# A nanobody against a fungal stress-response A/B barrel protein

The surface this nanobody covers is mostly helical, with acidic and basic side chains set among alanines and small polar residues. It belongs to the target, a stress-response A/B barrel domain-containing protein from Agaricomycetes. All structures and binding changes here are computed predictions, not measurements.

Target sequence: MSTTSADPAISRFLGFKFKEGTTDEQKANAVKGLFKLYEDLARYVNQGPVGGKSLAQGPSRRFDYMFTVEFKNAAARDAFSASPEHEGGKTRLAPIVEDVLAYDYVKEEYGF

Starting binder: EVQLVESGGGLVQAGGSLRLSCVASGIIVSLETLAWYRQPPGNERDWVATIANSVIVYADSVKGRFTVSRDNAKNTLYLQMNSLEPEDTATYYCWDDDRLIWGQGTLVTVSS

Predicted starting complex, target first:
């Protein structure tokens, strides 16, 4: 059984895979840019980004970096997503990113 | 595979109107954060508008003249452009902000 508030916080799980040949400097700058984006838009955010480099190794692994974020509510998540700051950060990632995962959910408490 | 295909561009006189379409496959338009960008000849791509769920934000230069909408049955994002000016001349691109994917673009030319 889960419980939810009338206007619950929204959790987001992010995963990134960089294109072959992306340098360590490019990856570091991308992660730095992600943190700067969330700092600039902190008014919409409760927590995060929290995460780091995947411990899973090998070429068959889907993602290199993973992060979690929590938005204040659905309206805050949408305002974050539609902001001009968010768009600028995302378009700069496209040339070096092979794959992105972003899933939003409401945290549930399972009581066991 | 995710694809975004723009259409509806062409030559139009100043003061005229055009409606651009972005037909999507591999995604559900109503679930994605989507945006319109434009690239004037010889310039960088400029952000035009973003839609995230029910939130739509426009660049100041197009506010009041351009309108973003969706047709979920056709899985299509629209950009209605009214009161066109020569400065609106550009290749217009559809952008999926969640997947970091561009469409191929459609050229709009506004003659004086």
């Amino acid at each position: 059984m889960s419980t939810t508030s009338a206007d619950p916080a929204i959790s987001r799980f992010l995963g990134f895979k960089f294109k072959e040949g992306t340098t360590d400097e490019q990856k570091a700058n991308a992660v730095k840019g992600l943190f700067k984006l969330y700092e600039d838009l902190a008014r919409y955010v409760n927590q995060g980004p929290v995460g780091g480099k995947s411990l899973a190794q090998g070429p068959s692994r889907r993602f290199d970096y993973m992060f979690t974020v929590e938005f204040k509510n659905a309206a805050a998540r949408d305002a974050f997503s539609a902001s001009p700051e968010h768009e600028g950060g995302k378009t700069r990632l496209a040339p070096i990113v092979e794959d992105v995962l972003a899933y939003d959910y409401v945290k549930e408490e399972y009581g066991f | 595979e995710v694809q975004l295909v723009e259409s509806g561009g062409g030559l139009v006189q100043a003061g005229g109107s055009l409606r651009l379409s972005c037909v999507a496959s591999g995604i559900i338009v109503s679930l994605e954060t989507l945006a319109w960008y434009r690239q004037p000849p010889g310039n960088e791509r400029d952000w035009v508008a973003t839609i995230a769920n029910s939130v739509i934000v426009y660049a100041d230069s197009v506010k009041g003249r351009f309108t973003v909408s969706r047709d979920n049955a056709k899985n299509t994002l629209y950009l209605q452009m009214n009161s066109l000016e020569p400065e609106d001349t550009a290749t217009y691109y559809c952008w999926d902000d969640d997947r970091l994917i561009w469409g191929q673009g459609t050229l709009v030319t506004v003659s004086s």

Numbering runs sequentially along each chain, without an antibody scheme. The binder's CDR2 loop lies over target Asp78, Ser81 and Ala82, its CDR3 meets target Lys90 and Ala94, and its framework rests on target Pro84, Glu87 and Thr91. Every mutation is in the binder. Each trial is built on and compared with the reference, the best design so far.

## The central helical surface

Q: In trial 1, how do Thr33Ile, Ala52His and Asp98Trp affect affinity?

A: Predicted affinity falls sharply, and no reliable pose emerges. In the reference, Thr33 rests on target Ser81, Ala52 fits against target Asp78, Ser81 and Ala82, and Asp98 only grazes target Val100. All the replacements are bulkier, so crowding is plausible.

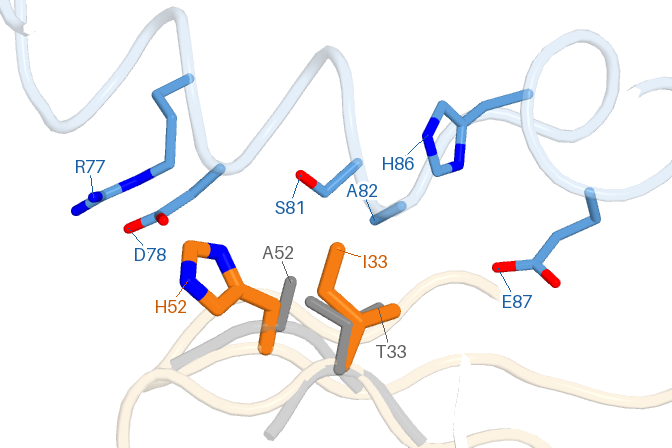
Ala52His and Thr33Ile overlaid on the reference pose near target Asp78, Ser81 and Ala82, with old side chains gray, new ones orange and target residues blue. These views use one predicted model apiece and draw its polar contacts as dashes; the text follows the consensus of the predictions, so the two can differ.

Q: In trial 2, is the Thr50Ser, Val55Pro and Asp98Thr variant a poorer binder than the reference?

A: Yes, it is predicted to be far poorer, and its placement is uncertain. Thr50 touches target Ala82 and hydrogen-bonds to target Glu87, while Val55 lies on target Asp78 and Ala82. Serine keeps the hydroxyl but drops a methyl group, and proline restricts the backbone, so either could unsettle CDR2.

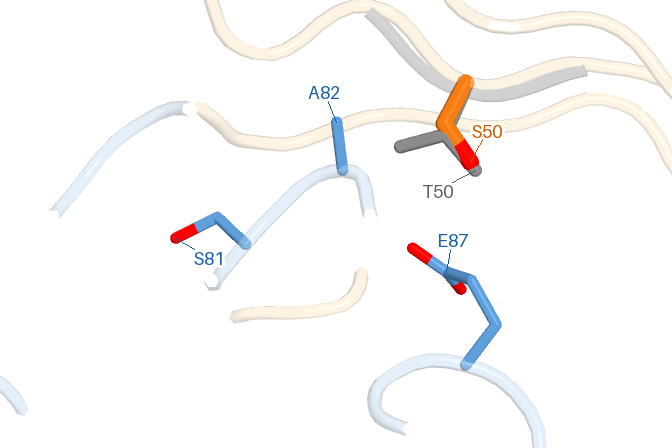
Thr50Ser overlaid on the reference pose beside target Ser81, Ala82 and Glu87.

Q: In trial 3, is binding enhanced by Ala35Lys, Thr50Met and Ala52Arg?

A: No, modelled binding is greatly diminished, with no dependable pose. Ala35 just brushes target Glu87, and Ala52 adjoins target Asp78. Positive charges might seem to suit these acids, but long side chains may not fit where short ones sat. Methionine also lacks the hydroxyl of Thr50.

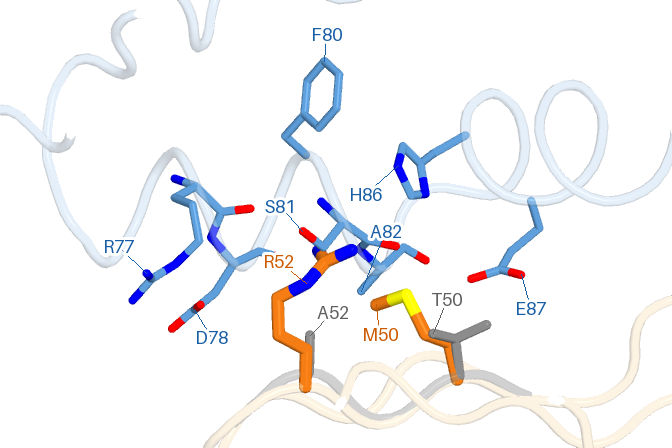
Ala52Arg and Thr50Met overlaid on the reference pose near target Asp78, Ala82 and Glu87.

## The flanks and the CDR loops

Q: In trial 4, do Val57Lys, Asp97Ser and Leu100Phe weaken or strengthen the binder's grip?

A: They strengthen the predicted grip, and this variant becomes the reference. Val57 touched only target Ala82. Lys57 also reaches target Ala79 and hydrogen-bonds to target Tyr44 and Ser83, despite the nearby positive charge of target Arg43.

Asp97 had a salt bridge to target Lys90 and a hydrogen bond to target His86, but sat near the negative target Glu87. Ser97 gives up those bonds and hydrogen-bonds to Glu87 instead, keeping a backbone hydrogen bond with Lys90. Phe100 retains leucine's contacts with target Lys90, Ala94, Val97 and Val100, and adds target Leu93.

Elsewhere, binder Tyr37 loses its bond to target Glu87, and binder Trp95 leaves target Ala94. Relief of charge repulsion and fuller packing may outweigh the losses, but no single mutation can be credited.

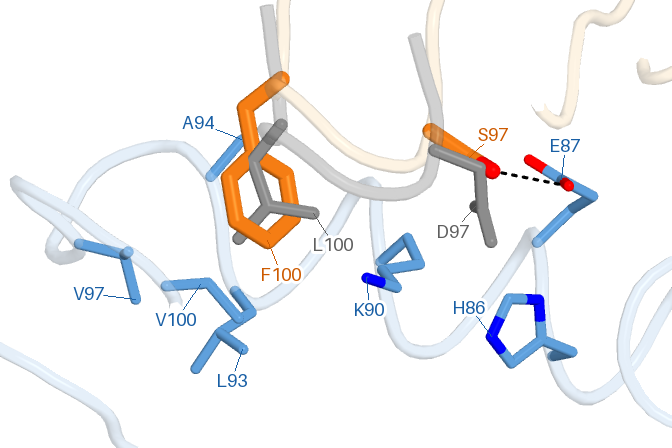
Leu100Phe and Asp97Ser with target His86, Glu87, Lys90, Leu93 and Ala94.

Q: In trial 5, do Thr33Val, Ala52Pro and Ser97Ala make the association less stable?

A: Yes, it is predicted to be much less stable, and no clear pose is found. Alanine cannot make the side-chain bond from Ser97 to target Glu87. Valine removes a hydroxyl beside target Ser81, and proline may distort the loop where Ala52 meets the helix.

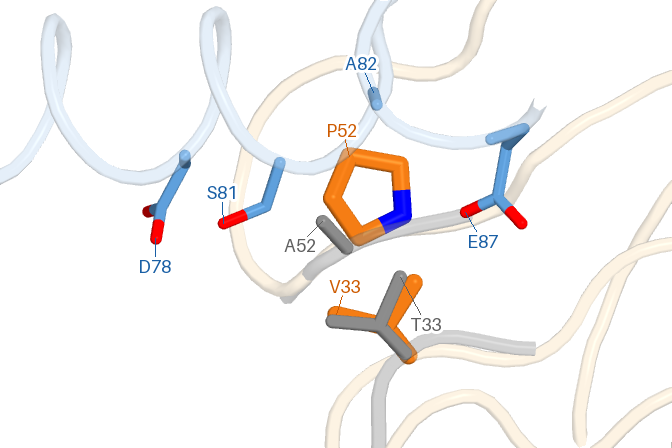
Ala52Pro and Thr33Val overlaid on the reference pose by target Asp78, Ser81 and Ala82.

Q: In trial 6, what do Val29Ile, Glu32Asp and Lys57Ala do to affinity?

A: They have no discernible effect on predicted affinity, so the reference stays. Binder positions 29 and 32 make no steady contact before or after. Ala57 loses the bonds to target Tyr44 and Ser83 and touches only target Ala82. Those bonds seem dispensable here, perhaps because repulsion from target Arg43 disappears with them.

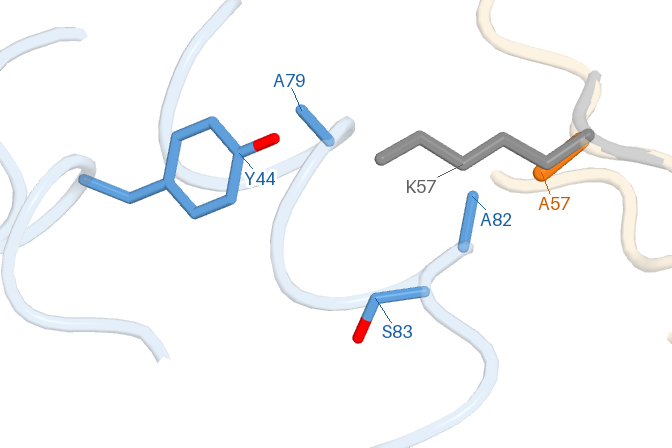
Lys57Ala beside target Tyr44, Ala79, Ala82 and Ser83.

Q: In trial 7, does the Ala35Ile, Asn53Ser and Val55Ile variant bind more poorly than the reference?

A: Yes, far more poorly in the prediction, which cannot place it reliably. Asn53 hydrogen-bonds to target Asp78, and serine may be too short to do so. The isoleucines add bulk near target Glu87 and Asp78, where room may be limited.

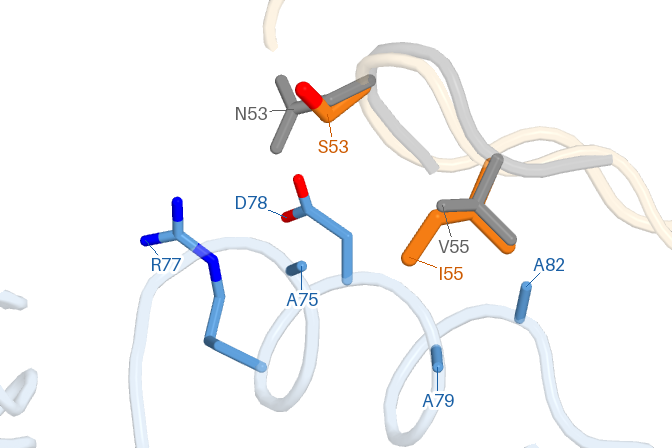
Val55Ile and Asn53Ser overlaid on the reference pose near target Asp78, Ala79 and Ala82.

Q: In trial 8, do Val29Ile, Leu31Phe and Ser54Thr enhance binding?

A: No, computed binding is essentially unaltered, and the mutations are not kept. Neither the old nor the new side chains touch the target consistently, which may explain why the extra bulk is tolerated.

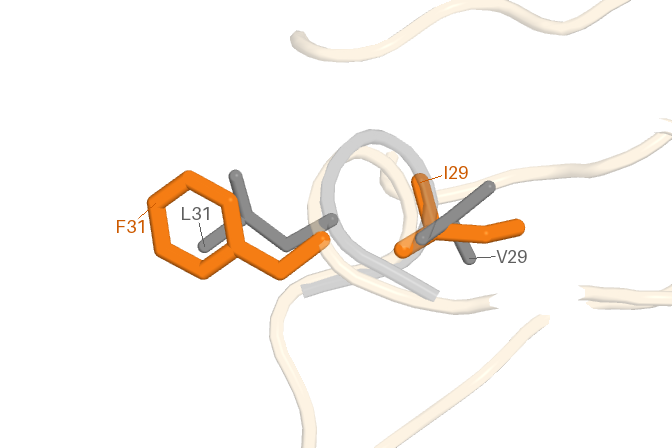
Val29Ile and Leu31Phe, with no target residue close enough to draw.

Q: In trial 9, is the grip weakened or strengthened by Ala52Leu, Asn53Asp and Ser97Asn?

A: The predicted grip is greatly weakened, leaving no trustworthy pose. Asp53 would put a negative charge beside target Asp78, formerly the hydrogen-bond partner of Asn53. Leucine and asparagine may also be too large where Ala52 meets the helix and Ser97 meets target Glu87.

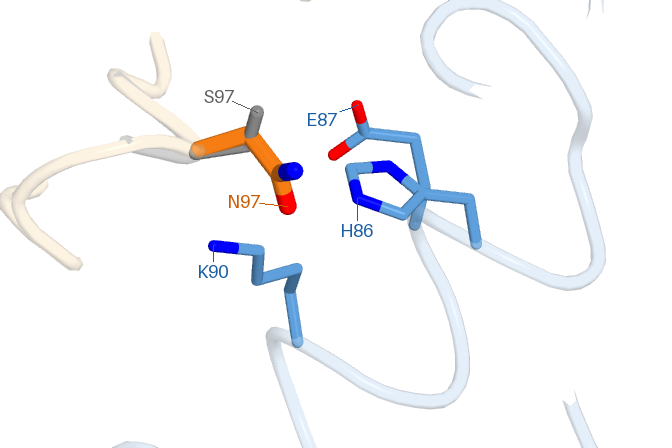
Ser97Asn overlaid on the reference pose among target His86, Glu87 and Lys90.

Q: In trial 10, is the association less stable with Val29Ile, Ser30Asp and Leu31Phe?

A: No, it is predicted to be more stable, and all three mutations enter the reference. These CDR1 positions have no steady target contact in either form, so contacts do not explain the gain. Trial 8 shared Val29Ile and Leu31Phe without benefit, which points tentatively to Ser30Asp, although that trial also carried Ser54Thr.

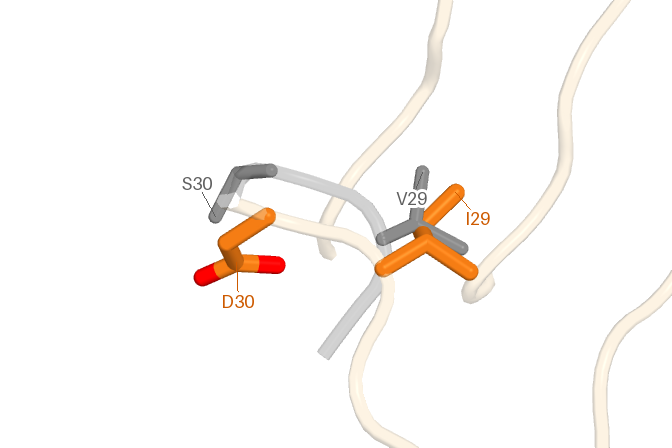
Val29Ile and Ser30Asp, with no target residue near enough to show.

## Around target Ala82 and Lys90

Q: In trial 11, how does affinity respond to Thr50Asp, Val55Ala and Phe100Tyr?

A: Predicted affinity drops steeply, and the pose is unresolved. Thr50 now lies against target Ala82 and Glu87 without a hydrogen bond, and aspartate there would probably repel Glu87. Ala55 offers less surface to target Asp78 and Ala82, while Tyr100 brings a hydroxyl to the largely nonpolar patch around target Leu93.

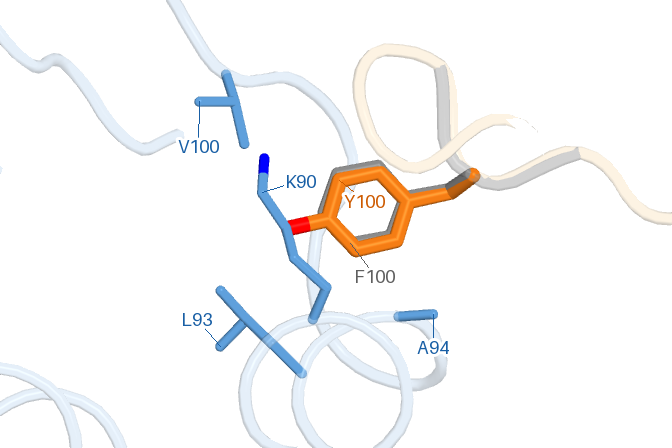
Phe100Tyr overlaid on the reference pose against target Lys90, Leu93, Ala94 and Val100.

Q: In trial 12, do Ala52Ile, Val55Ser and Phe100Gln make a poorer binder?

A: Yes, a far poorer one by prediction, with no convincing placement. Isoleucine may crowd target Ser81 and Ala82. Serine and glutamine put polar groups where Val55 covered target Ala82 and Phe100 covered target Leu93 and Ala94, probably weakening hydrophobic packing.

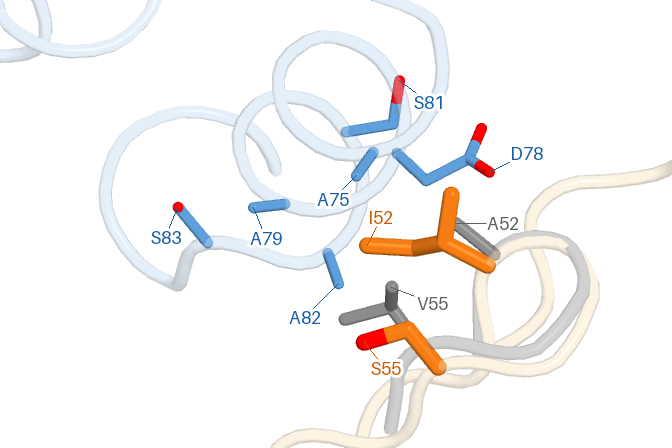
Ala52Ile and Val55Ser overlaid on the reference pose near target Asp78, Ser81 and Ala82.

Q: In trial 13, is binding enhanced with Thr33Trp, Thr50Phe and Val55Met?

A: No, predicted binding is severely diminished, and no firm pose results. Thr33 now only skims target Ser81 and Glu87, while Thr50 and Val55 flank target Ala82. Larger side chains throughout may hold the binder away from the helix.

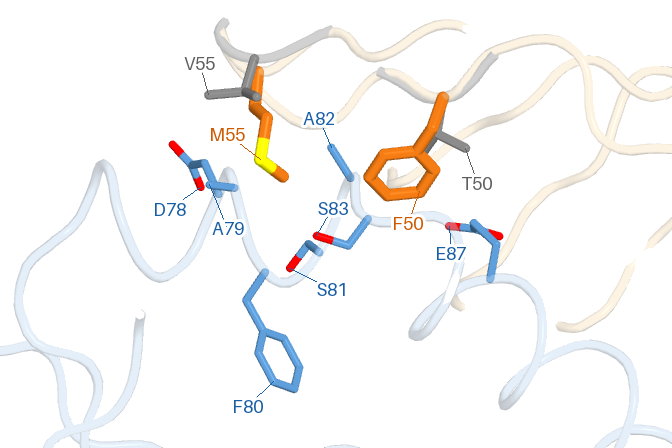
Val55Met and Thr50Phe overlaid on the reference pose near target Asp78, Ala82 and Glu87.

Q: In trial 14, do Ile29Leu, Ala52Val and Lys57Ala loosen or tighten the grip?

A: They loosen the modelled grip. Binder position 29 stays out of contact, and Val52 touches the same target residues as Ala52. Ala57 loses the hydrogen bonds to target Tyr44, Ser83 and the Ala79 backbone, while binder Tyr37 regains its bond to target Glu87. Since Lys57Ala was tolerated in trial 6, a tight fit for valine is a suspect, though the background differs.

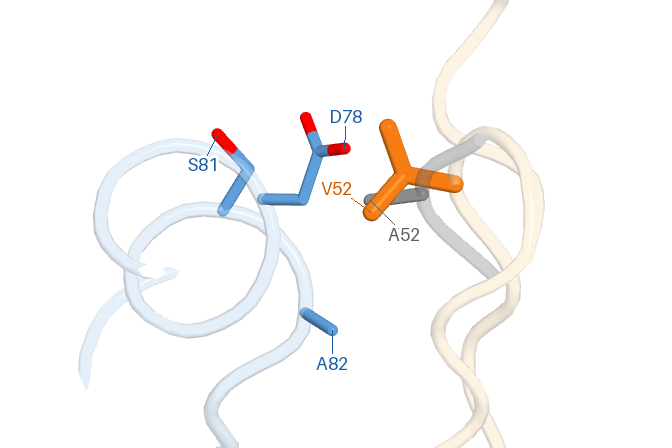
Ala52Val against target Asp78, Ser81 and Ala82.

Q: In trial 15, do Ala52Val, Ser54Thr and Lys57Val destabilize the association?

A: Yes, computed stability decreases. Val52 again keeps alanine's partners, and Thr54 makes no steady contact. Val57 touches only target Ala82, without lysine's hydrogen bonds. Binder Tyr37 bonds to target Glu87, but binder Trp95 loses contact with target Lys90. As in trial 14, the effects at positions 52 and 57 cannot be separated.

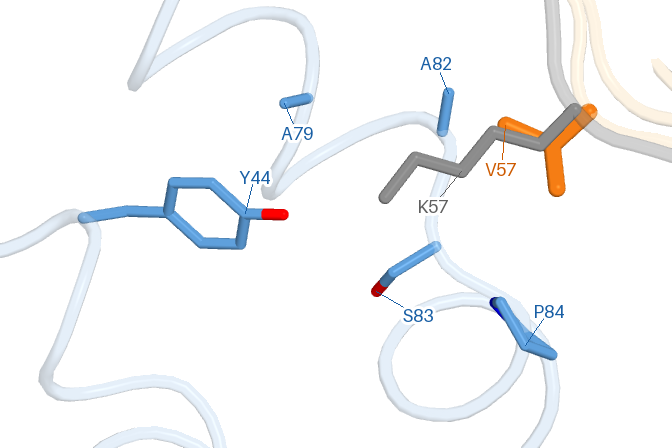
Lys57Val near target Tyr44, Ala79, Ala82 and Ser83.

Q: In trial 16, what is the effect of Thr33Ser, Ala52Gly and Ser97Ala on affinity?

A: Expected affinity decreases greatly, and the binder's position is uncertain. Each side chain shrinks: Thr33 loses a methyl near target Ser81, Ala52 loses the methyl facing the helix, and Ser97 loses the hydroxyl bonded to target Glu87. Making room evidently does not help in this combination.

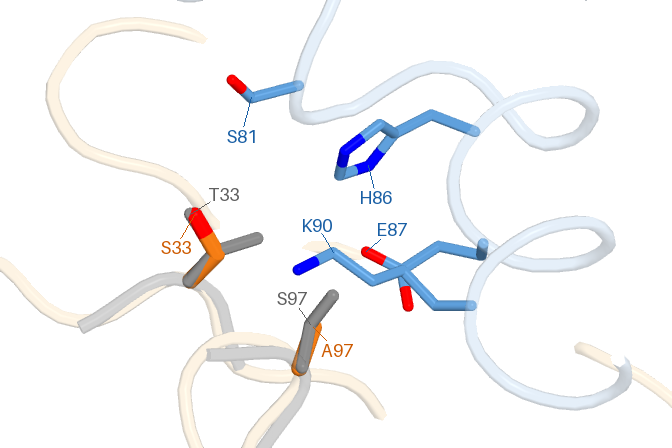
Ser97Ala and Thr33Ser overlaid on the reference pose near target Ser81, Glu87 and Lys90.

Q: In trial 17, is the Ala52Val, Ser54Gly and Lys57Ala variant a poorer binder?

A: Yes, it is predicted to be much poorer. Val52 keeps its contacts and Ala57 loses lysine's bonds, while binder Tyr37 bonds to target Glu87 and binder Phe100 picks up target Val97. The contacts do not explain why the loss exceeds that in trial 14. Gly54 has no steady contact but might make CDR2 too flexible.

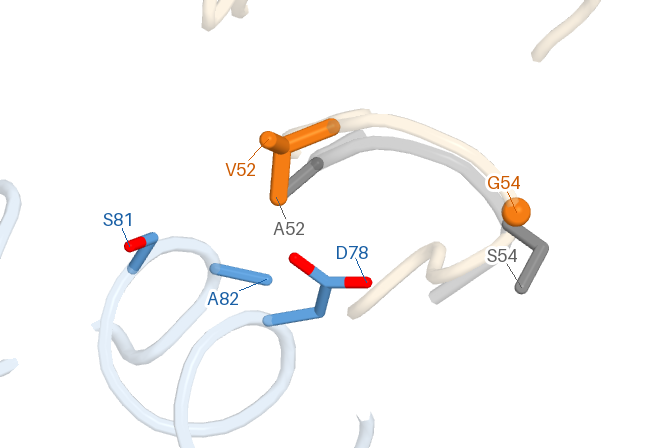
Ala52Val and Ser54Gly with target Asp78, Ser81 and Ala82.

Q: In trial 18, is binding enhanced by Thr33Gly, Asp98Ala and Phe100Tyr?

A: No, modelled binding is greatly diminished. Gly33 loses the light contact with target Ser81 and Glu87, and Ala98 loses that with target Lys90. Tyr100 keeps phenylalanine's partners and adds target Val97. Binder Ser97 now rests on target Lys90 but no longer bonds to target Glu87, which may contribute to the loss.

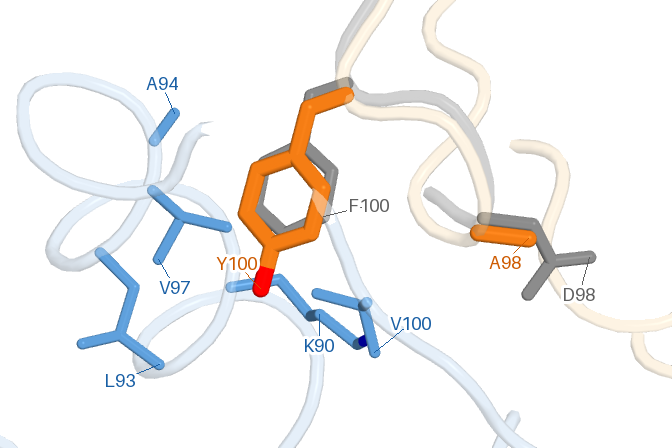
Phe100Tyr and Asp98Ala beside target Lys90, Leu93, Ala94, Val97 and Val100.

## The whole interface

The best design comes from trial 10 and carries Val29Ile, Ser30Asp, Leu31Phe, Val57Lys, Asp97Ser and Leu100Phe. It is predicted to bind far better than the starting binder, with moderate confidence in the modelled interface.

Final binder: EVQLVESGGGLVQAGGSLRLSCVASGIIIDFETLAWYRQPPGNERDWVATIANSVIKYADSVKGRFTVSRDNAKNTLYLQMNSLEPEDTATYYCWDSDRFIWGQGTLVTVSS

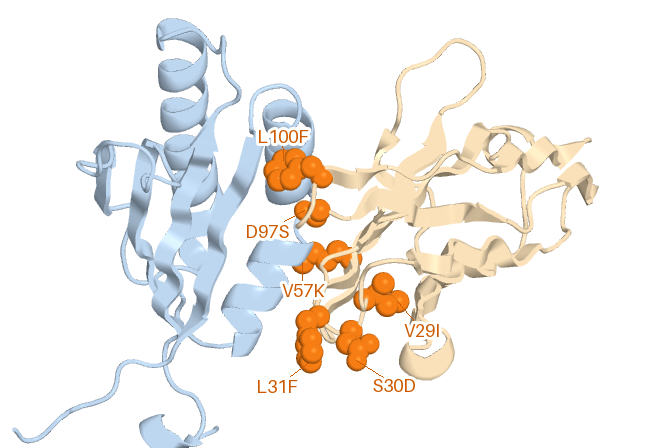
The final complex, with the target pale blue, the binder pale orange and side chains that differ from the start as orange spheres.

## What the target wants

Because mutations came in groups, the preference at each position is an inference. Against target Asp78, Ser81 and Ala82, the predictions favor a compact CDR2 with Thr50, Ala52 and Val55, and with Asn53 as a neutral hydrogen-bond partner for Asp78. Every variant that changed these positions, or binder Thr33, fared worse.

Beside target Glu87 and Lys90, they favor a small, uncharged hydroxyl side chain, binder Ser97. The patch around target Leu93, Ala94 and Val100 suits a nonpolar ring, binder Phe100. Binder Tyr37, Trp47, Trp95 and Trp102, never mutated, supply aromatic packing over target Pro84, Glu87, Lys90 and Thr91. Binder Lys57 adds hydrogen bonds at the rim but may be replaceable, and the CDR1 combination Ile29, Asp30 and Phe31 is favored without steady contact.

The predictions argue against extra bulk, proline or glycine in CDR2 near the helix, new negative charges facing target Asp78 or Glu87, polar replacements for binder Phe100, and removal of the binder's Ser97 hydroxyl.